Interviewer: The surface this antibody Fv covers is a patch of strands and adjoining loops on the C-terminal domain of a GspB-type protein from the type II secretion system of Pseudomonadota.

The target sequence is: MRFSDLPVEVQVEIPKLQITVHAYSPVPKERLVGINDLLLREGGSVSPDLKLEQITPDGMVMTYKGYRFRRGVR

The starting heavy and light chains are: VH: EVQLQQPGPVLVKPGPSVKISCKASGFTSTGRLMHWVKQSHGKSLEWIGLVSLKNGLTYYNQQFKGKATLTVDTSSSTAYMDLNSLTSEDSAVYYCTRRLQLDTYKYVWGTGTTVTVSS VL: QIVLTQSPALMAASPGEKVTITCSVSSSVDDSYFHWYQQKSETSPKPWIYGASNLASGVPVRFSGSGSGTSYSLTISSMEAEDAATYYCQQTDKNPRTFGGGTKLEIK

How do they meet?

Designer: Everything said here about structures and binding comes from computed predictions, not measurements. Numbering runs sequentially along each chain, without an antibody scheme. Heavy R32, L33 and R99 gather around target D37, while CDR-H2 covers target V21, L32 and L39. Light N95 hydrogen-bonds to the backbone of target T20.

Interviewer: Does the heavy L33F variant hold on to the target more tightly?

Designer: Seemingly not; its predicted grip loosens greatly. The leucine, in CDR-H1, rests against target D37 and hydrogen-bonds to it through its own backbone. With phenylalanine, no reliable binding arrangement emerges, perhaps because the ring is too bulky. The starting design remains the current lead.

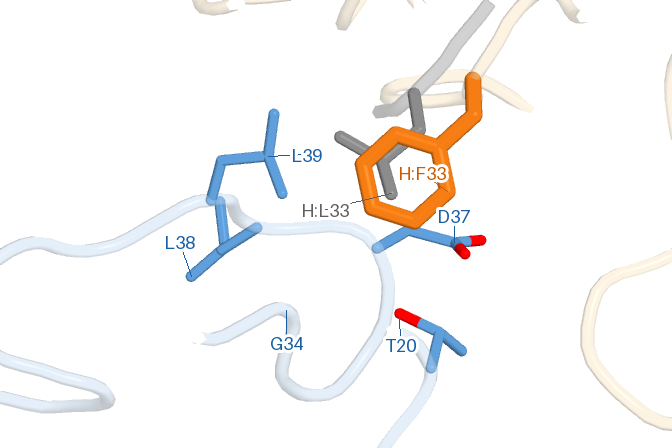
Heavy L33F, with the old side chain gray, the new one orange, and target T20, G34, D37, L38 and L39 blue. Dashes in these pictures mark polar contacts in a single prediction; the text follows the consensus of the predictions, so the two can differ.

Interviewer: How would you classify heavy R99G?

Designer: As affinity-reducing, in the prediction. This CDR-H3 arginine forms a salt bridge with target D37 and a hydrogen bond to target Q18. Glycine has no side chain to supply either, and the variant's placement becomes uncertain. The arginine stays.

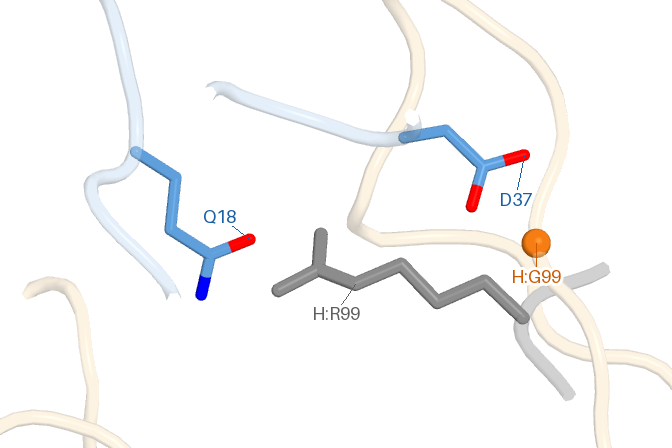
Heavy R99G beside target Q18 and D37.

Interviewer: Would the antibody bind better or worse after heavy L33Y with light N95L?

Designer: Worse, by prediction, and without a dependable pose. Tyrosine puts another ring beside target D37, while leucine in CDR-L3 removes the amide that bonds to the backbone of target T20. Either could be responsible, and neither is kept.

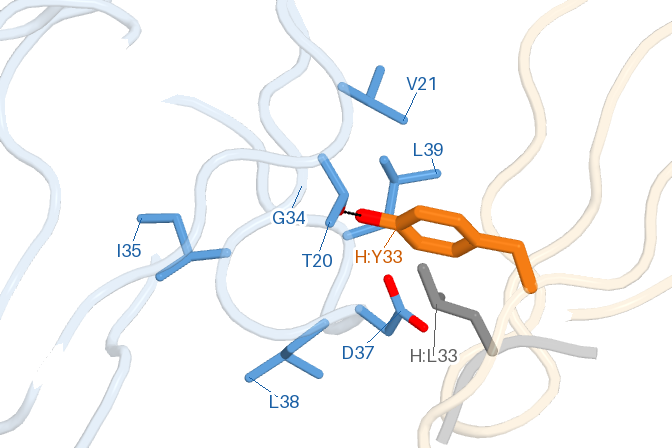
Heavy L33Y among target residues including T20, V21, D37 and L39.

Interviewer: Does heavy L33S tighten the hold?

Designer: Seemingly yes; predicted binding improves, and this becomes the current lead. Serine still sits against target D37, and its hydroxyl bonds to that residue's backbone. The pose shifts, bringing heavy R32 against target N36 and L38, with a hydrogen bond to the N36 backbone. In exchange, heavy Y59 leaves target L32, heavy L102 leaves target N36, and light N95 loses its side-chain bond to target T20. A small polar residue may let the antibody settle more favorably.

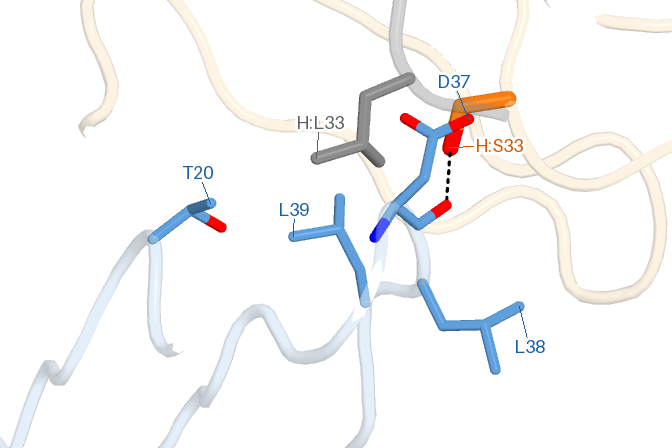
Heavy L33S with target T20, D37, L38 and L39.

Interviewer: Is light D30V with light Y33N enhancing, reducing or neutral?

Designer: Strongly affinity-reducing, as modelled. In the current lead's CDR-L1, light D30 forms a salt bridge with target K16, and light Y33 lies against target Q18. Removing both the charge and the ring leaves no convincing complex, though their shares in the loss cannot be separated. The pair is dropped.

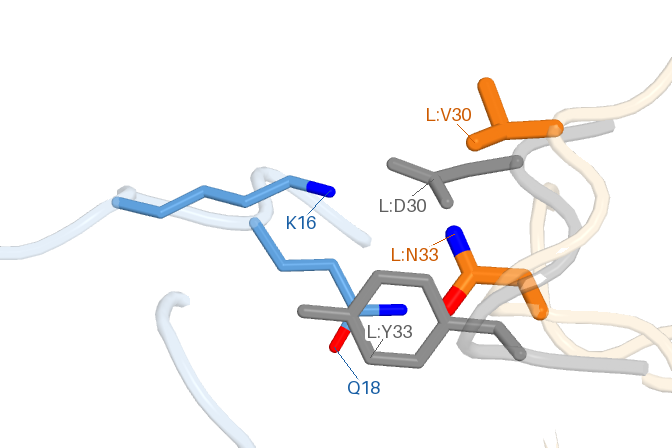
Light D30V and Y33N laid onto the earlier design's pose, with target K16 and Q18.

Interviewer: Better or worse after light Y33L with light N95D?

Designer: Worse, according to the prediction, so the current lead stands. Leucine still touches target Q18, but the aspartate loses the asparagine's backbone-to-backbone bond with target T20 and its contact with target V21. Among other changes, light D30 loses its salt bridge to target K16, while heavy R99 gains a bond to target Q18. The lost strand contacts are a plausible cause, but neither substitution is isolated.

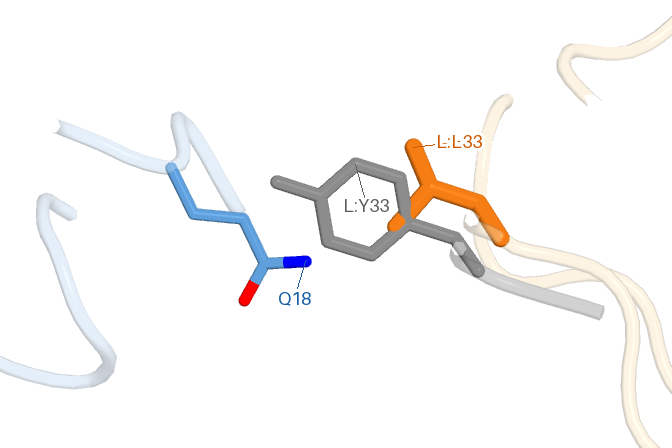
Light Y33L beside target Q18, with the old binder laid onto the new pose.

Interviewer: Does the light N95Y variant grip more firmly?

Designer: Seemingly yes, as computed. Tyrosine preserves the backbone bond with target T20 and the contact with target V21, and adds packing against T20. The larger side chain probably covers this strand better, although heavy R32 loses its packing against target N36. Light Y95 joins the current lead.

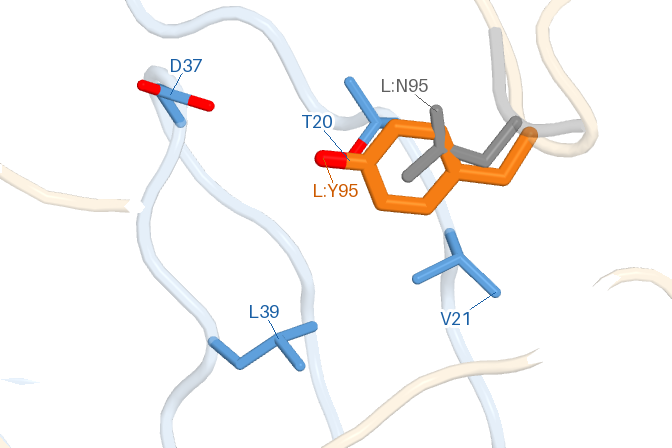
Light N95Y with target T20, V21, D37 and L39.

Interviewer: Which class does light S32D fall into?

Designer: Affinity-enhancing, by prediction, and it is carried forward. The CDR-L1 serine only grazes target K16, whereas aspartate forms a salt bridge with it. Alongside light D30, that gives the lysine an acidic neighborhood, which appears to outweigh the loss of the salt bridge between heavy R99 and target D37.

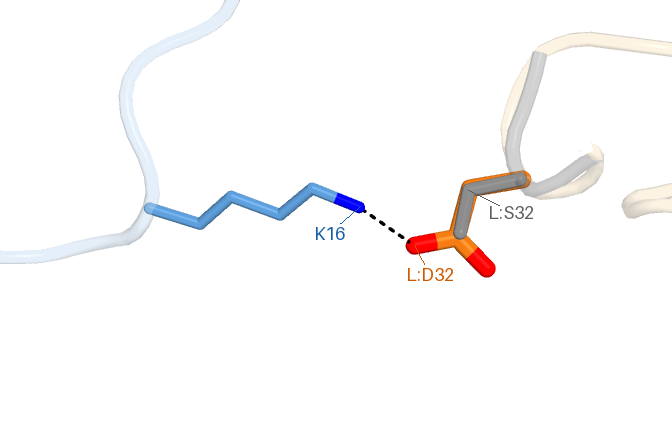
Light S32D beside target K16.

Interviewer: Would binding be better or worse with heavy Y105P?

Designer: Neither; it is expected to be similar. Neither tyrosine nor proline makes lasting contact with the target from this CDR-H3 position, which may be why such a different side chain is tolerated. The current lead keeps tyrosine.

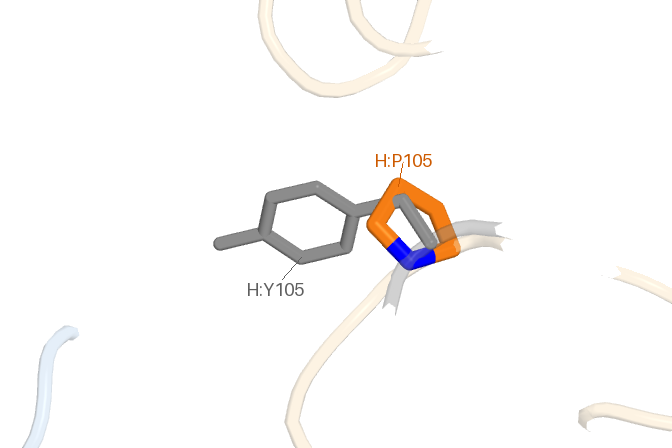
Heavy Y105P, with no target residue close enough to be drawn.

Interviewer: Does light V29I give a tighter hold?

Designer: Seemingly not; the modelled grip stays similar. Isoleucine adds a little hydrophobic bulk to CDR-L1 but, like valine, has no consistent contact with the target. It is not adopted.

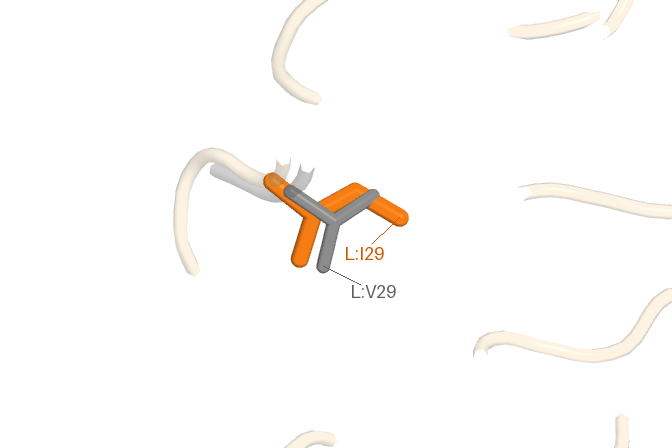
Light V29I, with no target residue near enough to show.

Interviewer: How do you classify heavy G31E together with heavy S52T?

Designer: Affinity-enhancing, as predicted, and both enter the current lead. Neither original residue engages the target steadily. Now the CDR-H2 threonine nestles against target L38 and hydrogen-bonds to the backbone of target L39, a natural fit for a side chain with both a methyl and a hydroxyl. The CDR-H1 glutamate just brushes target L38. Threonine has the clearer contacts, but the gain belongs to the pair.

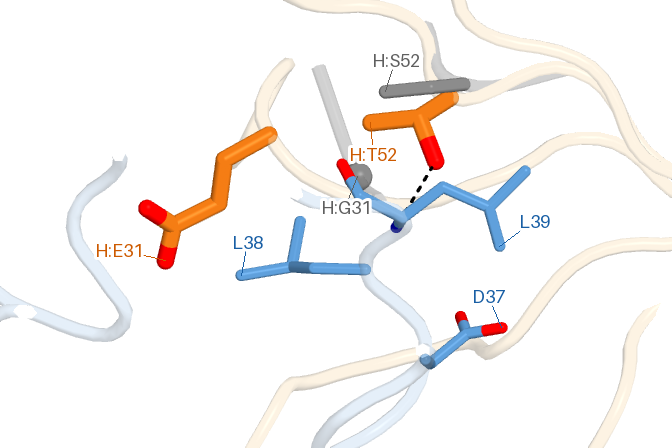
Heavy S52T and G31E with target D37, L38 and L39.

Interviewer: Would the antibody bind better or worse after heavy S33D?

Designer: Far worse, the prediction suggests, with no trustworthy pose. Serine lies against target D37 and bonds to its backbone. Aspartate would remove that hydroxyl and set one negative charge beside another. Taken with the leucine and aromatic results, this suggests a site suited to something small and uncharged. Serine stays.

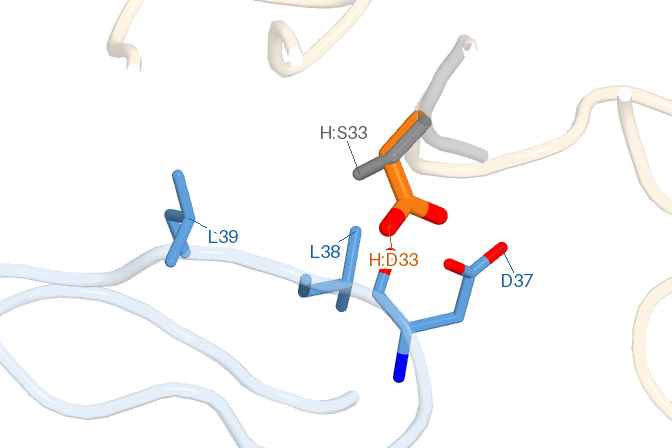
Heavy S33D laid onto the earlier design's pose, with target D37, L38 and L39.

Interviewer: Does the light Y95F variant hold on more tightly?

Designer: Seemingly not; its computed grip is about the same. Phenylalanine keeps the backbone bond with target T20 and the packing against target T20 and V21. The ring therefore seems to matter more than the hydroxyl. The current lead retains tyrosine.

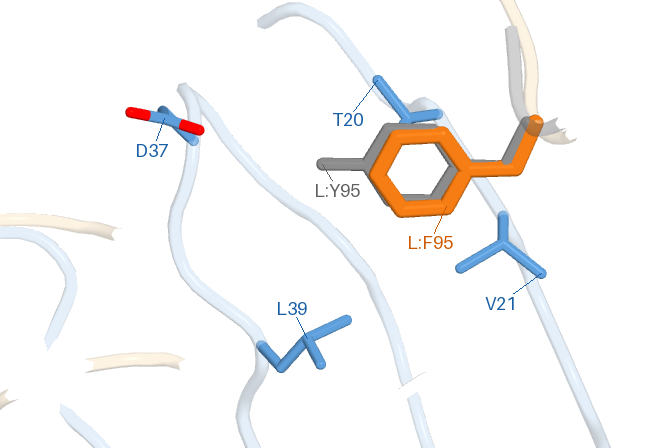
Light Y95F with target T20, V21, D37 and L39.

Interviewer: Enhancing, reducing or neutral for heavy L57N with light Y33N?

Designer: Sharply affinity-reducing in the prediction, which finds no settled placement. Heavy L57, in CDR-H2, spreads across target L39, L40 and R41, and light Y33 leans on target Q18. Polar asparagines probably replace those packing surfaces poorly. Light Y33N appears in an earlier large loss too, but never alone, so its own effect is unresolved. Neither substitution is kept.

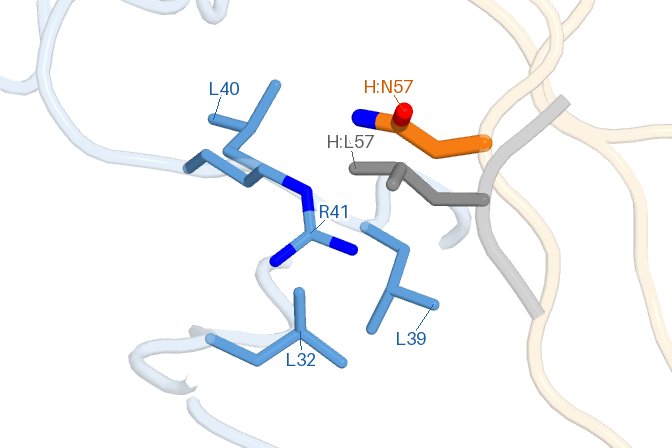
Heavy L57N with target L32, L39, L40 and R41.

Interviewer: Is binding better or worse after heavy R99D?

Designer: Much worse, as modelled, and the antibody's position becomes unclear. In the current lead the arginine still rests against target D37, even without its salt bridge. Aspartate there would probably repel D37. Since glycine also fares worse, the arginine's length or charge seems useful in itself, and it remains.

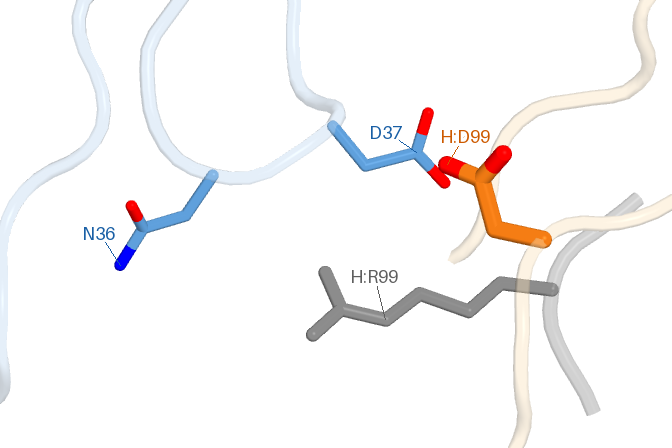
Heavy R99D laid onto the earlier design's pose, with target N36 and D37.

Interviewer: Does heavy K54S strengthen the grip?

Designer: Seemingly not; predicted binding stays similar. The CDR-H2 lysine touches target L38 and bonds to the backbone of target S45, and serine does neither. A close approach between the positive charges of light K94 and target R74 also disappears. That might compensate, but the contacts do not settle it. The lysine stays.

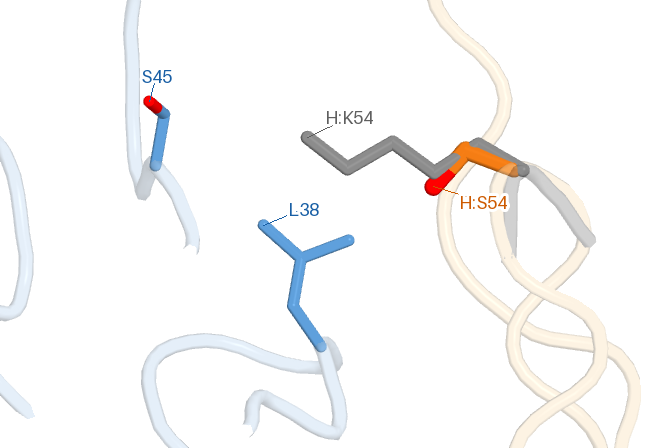
Heavy K54S with target L38 and S45.

Interviewer: Which design comes out best overall?

Designer: The one carrying heavy G31E, L33S and S52T with light S32D and N95Y. It is predicted to bind far better than the start, with a confidently modelled interface.

Its sequences are: VH: EVQLQQPGPVLVKPGPSVKISCKASGFTSTERSMHWVKQSHGKSLEWIGLVTLKNGLTYYNQQFKGKATLTVDTSSSTAYMDLNSLTSEDSAVYYCTRRLQLDTYKYVWGTGTTVTVSS VL: QIVLTQSPALMAASPGEKVTITCSVSSSVDDDYFHWYQQKSETSPKPWIYGASNLASGVPVRFSGSGSGTSYSLTISSMEAEDAATYYCQQTDKYPRTFGGGTKLEIK

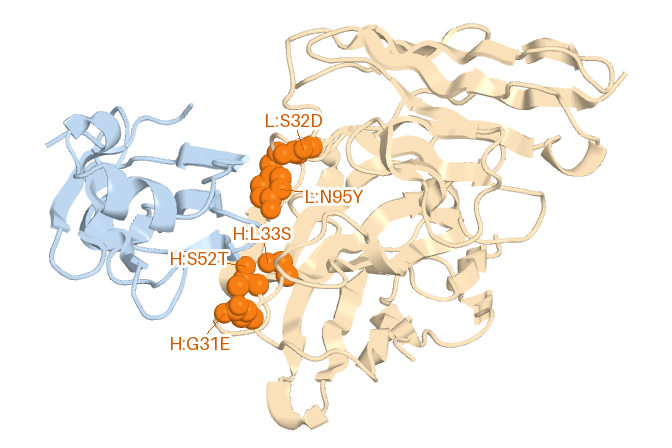
The whole final complex, with the target pale blue, the binder pale orange, and side chains that differ from the start as orange spheres.

Interviewer: What does this target want from a binder?

Designer: Around target D37, the predictions favor a small, neutral hydrogen-bond donor at heavy 33 and arginine at heavy 99, with heavy H35 supplying a hydrogen bond and light R97 a salt bridge. Along target L38 to R41, they favor hydrophobic cover from heavy L50, L57 and Y59, while heavy T52 and N55 bond to the backbone of target L39.

On the light chain, they favor an aromatic ring at 95 over target T20 and V21, with the backbone bond preserved, and aspartates at 30 and 32 facing target K16. Light Y33 and the backbone of light T92 and D93 meet target Q18.

They argue against rings at heavy 33, negative charge at heavy 33 or 99, and paired substitutions that strip away the packing and charge of CDR-L1 or the packing of CDR-L1 and CDR-H2 together. The substitutions at heavy 105 and light 29, which make no steady contact with the target, bring no predicted gain.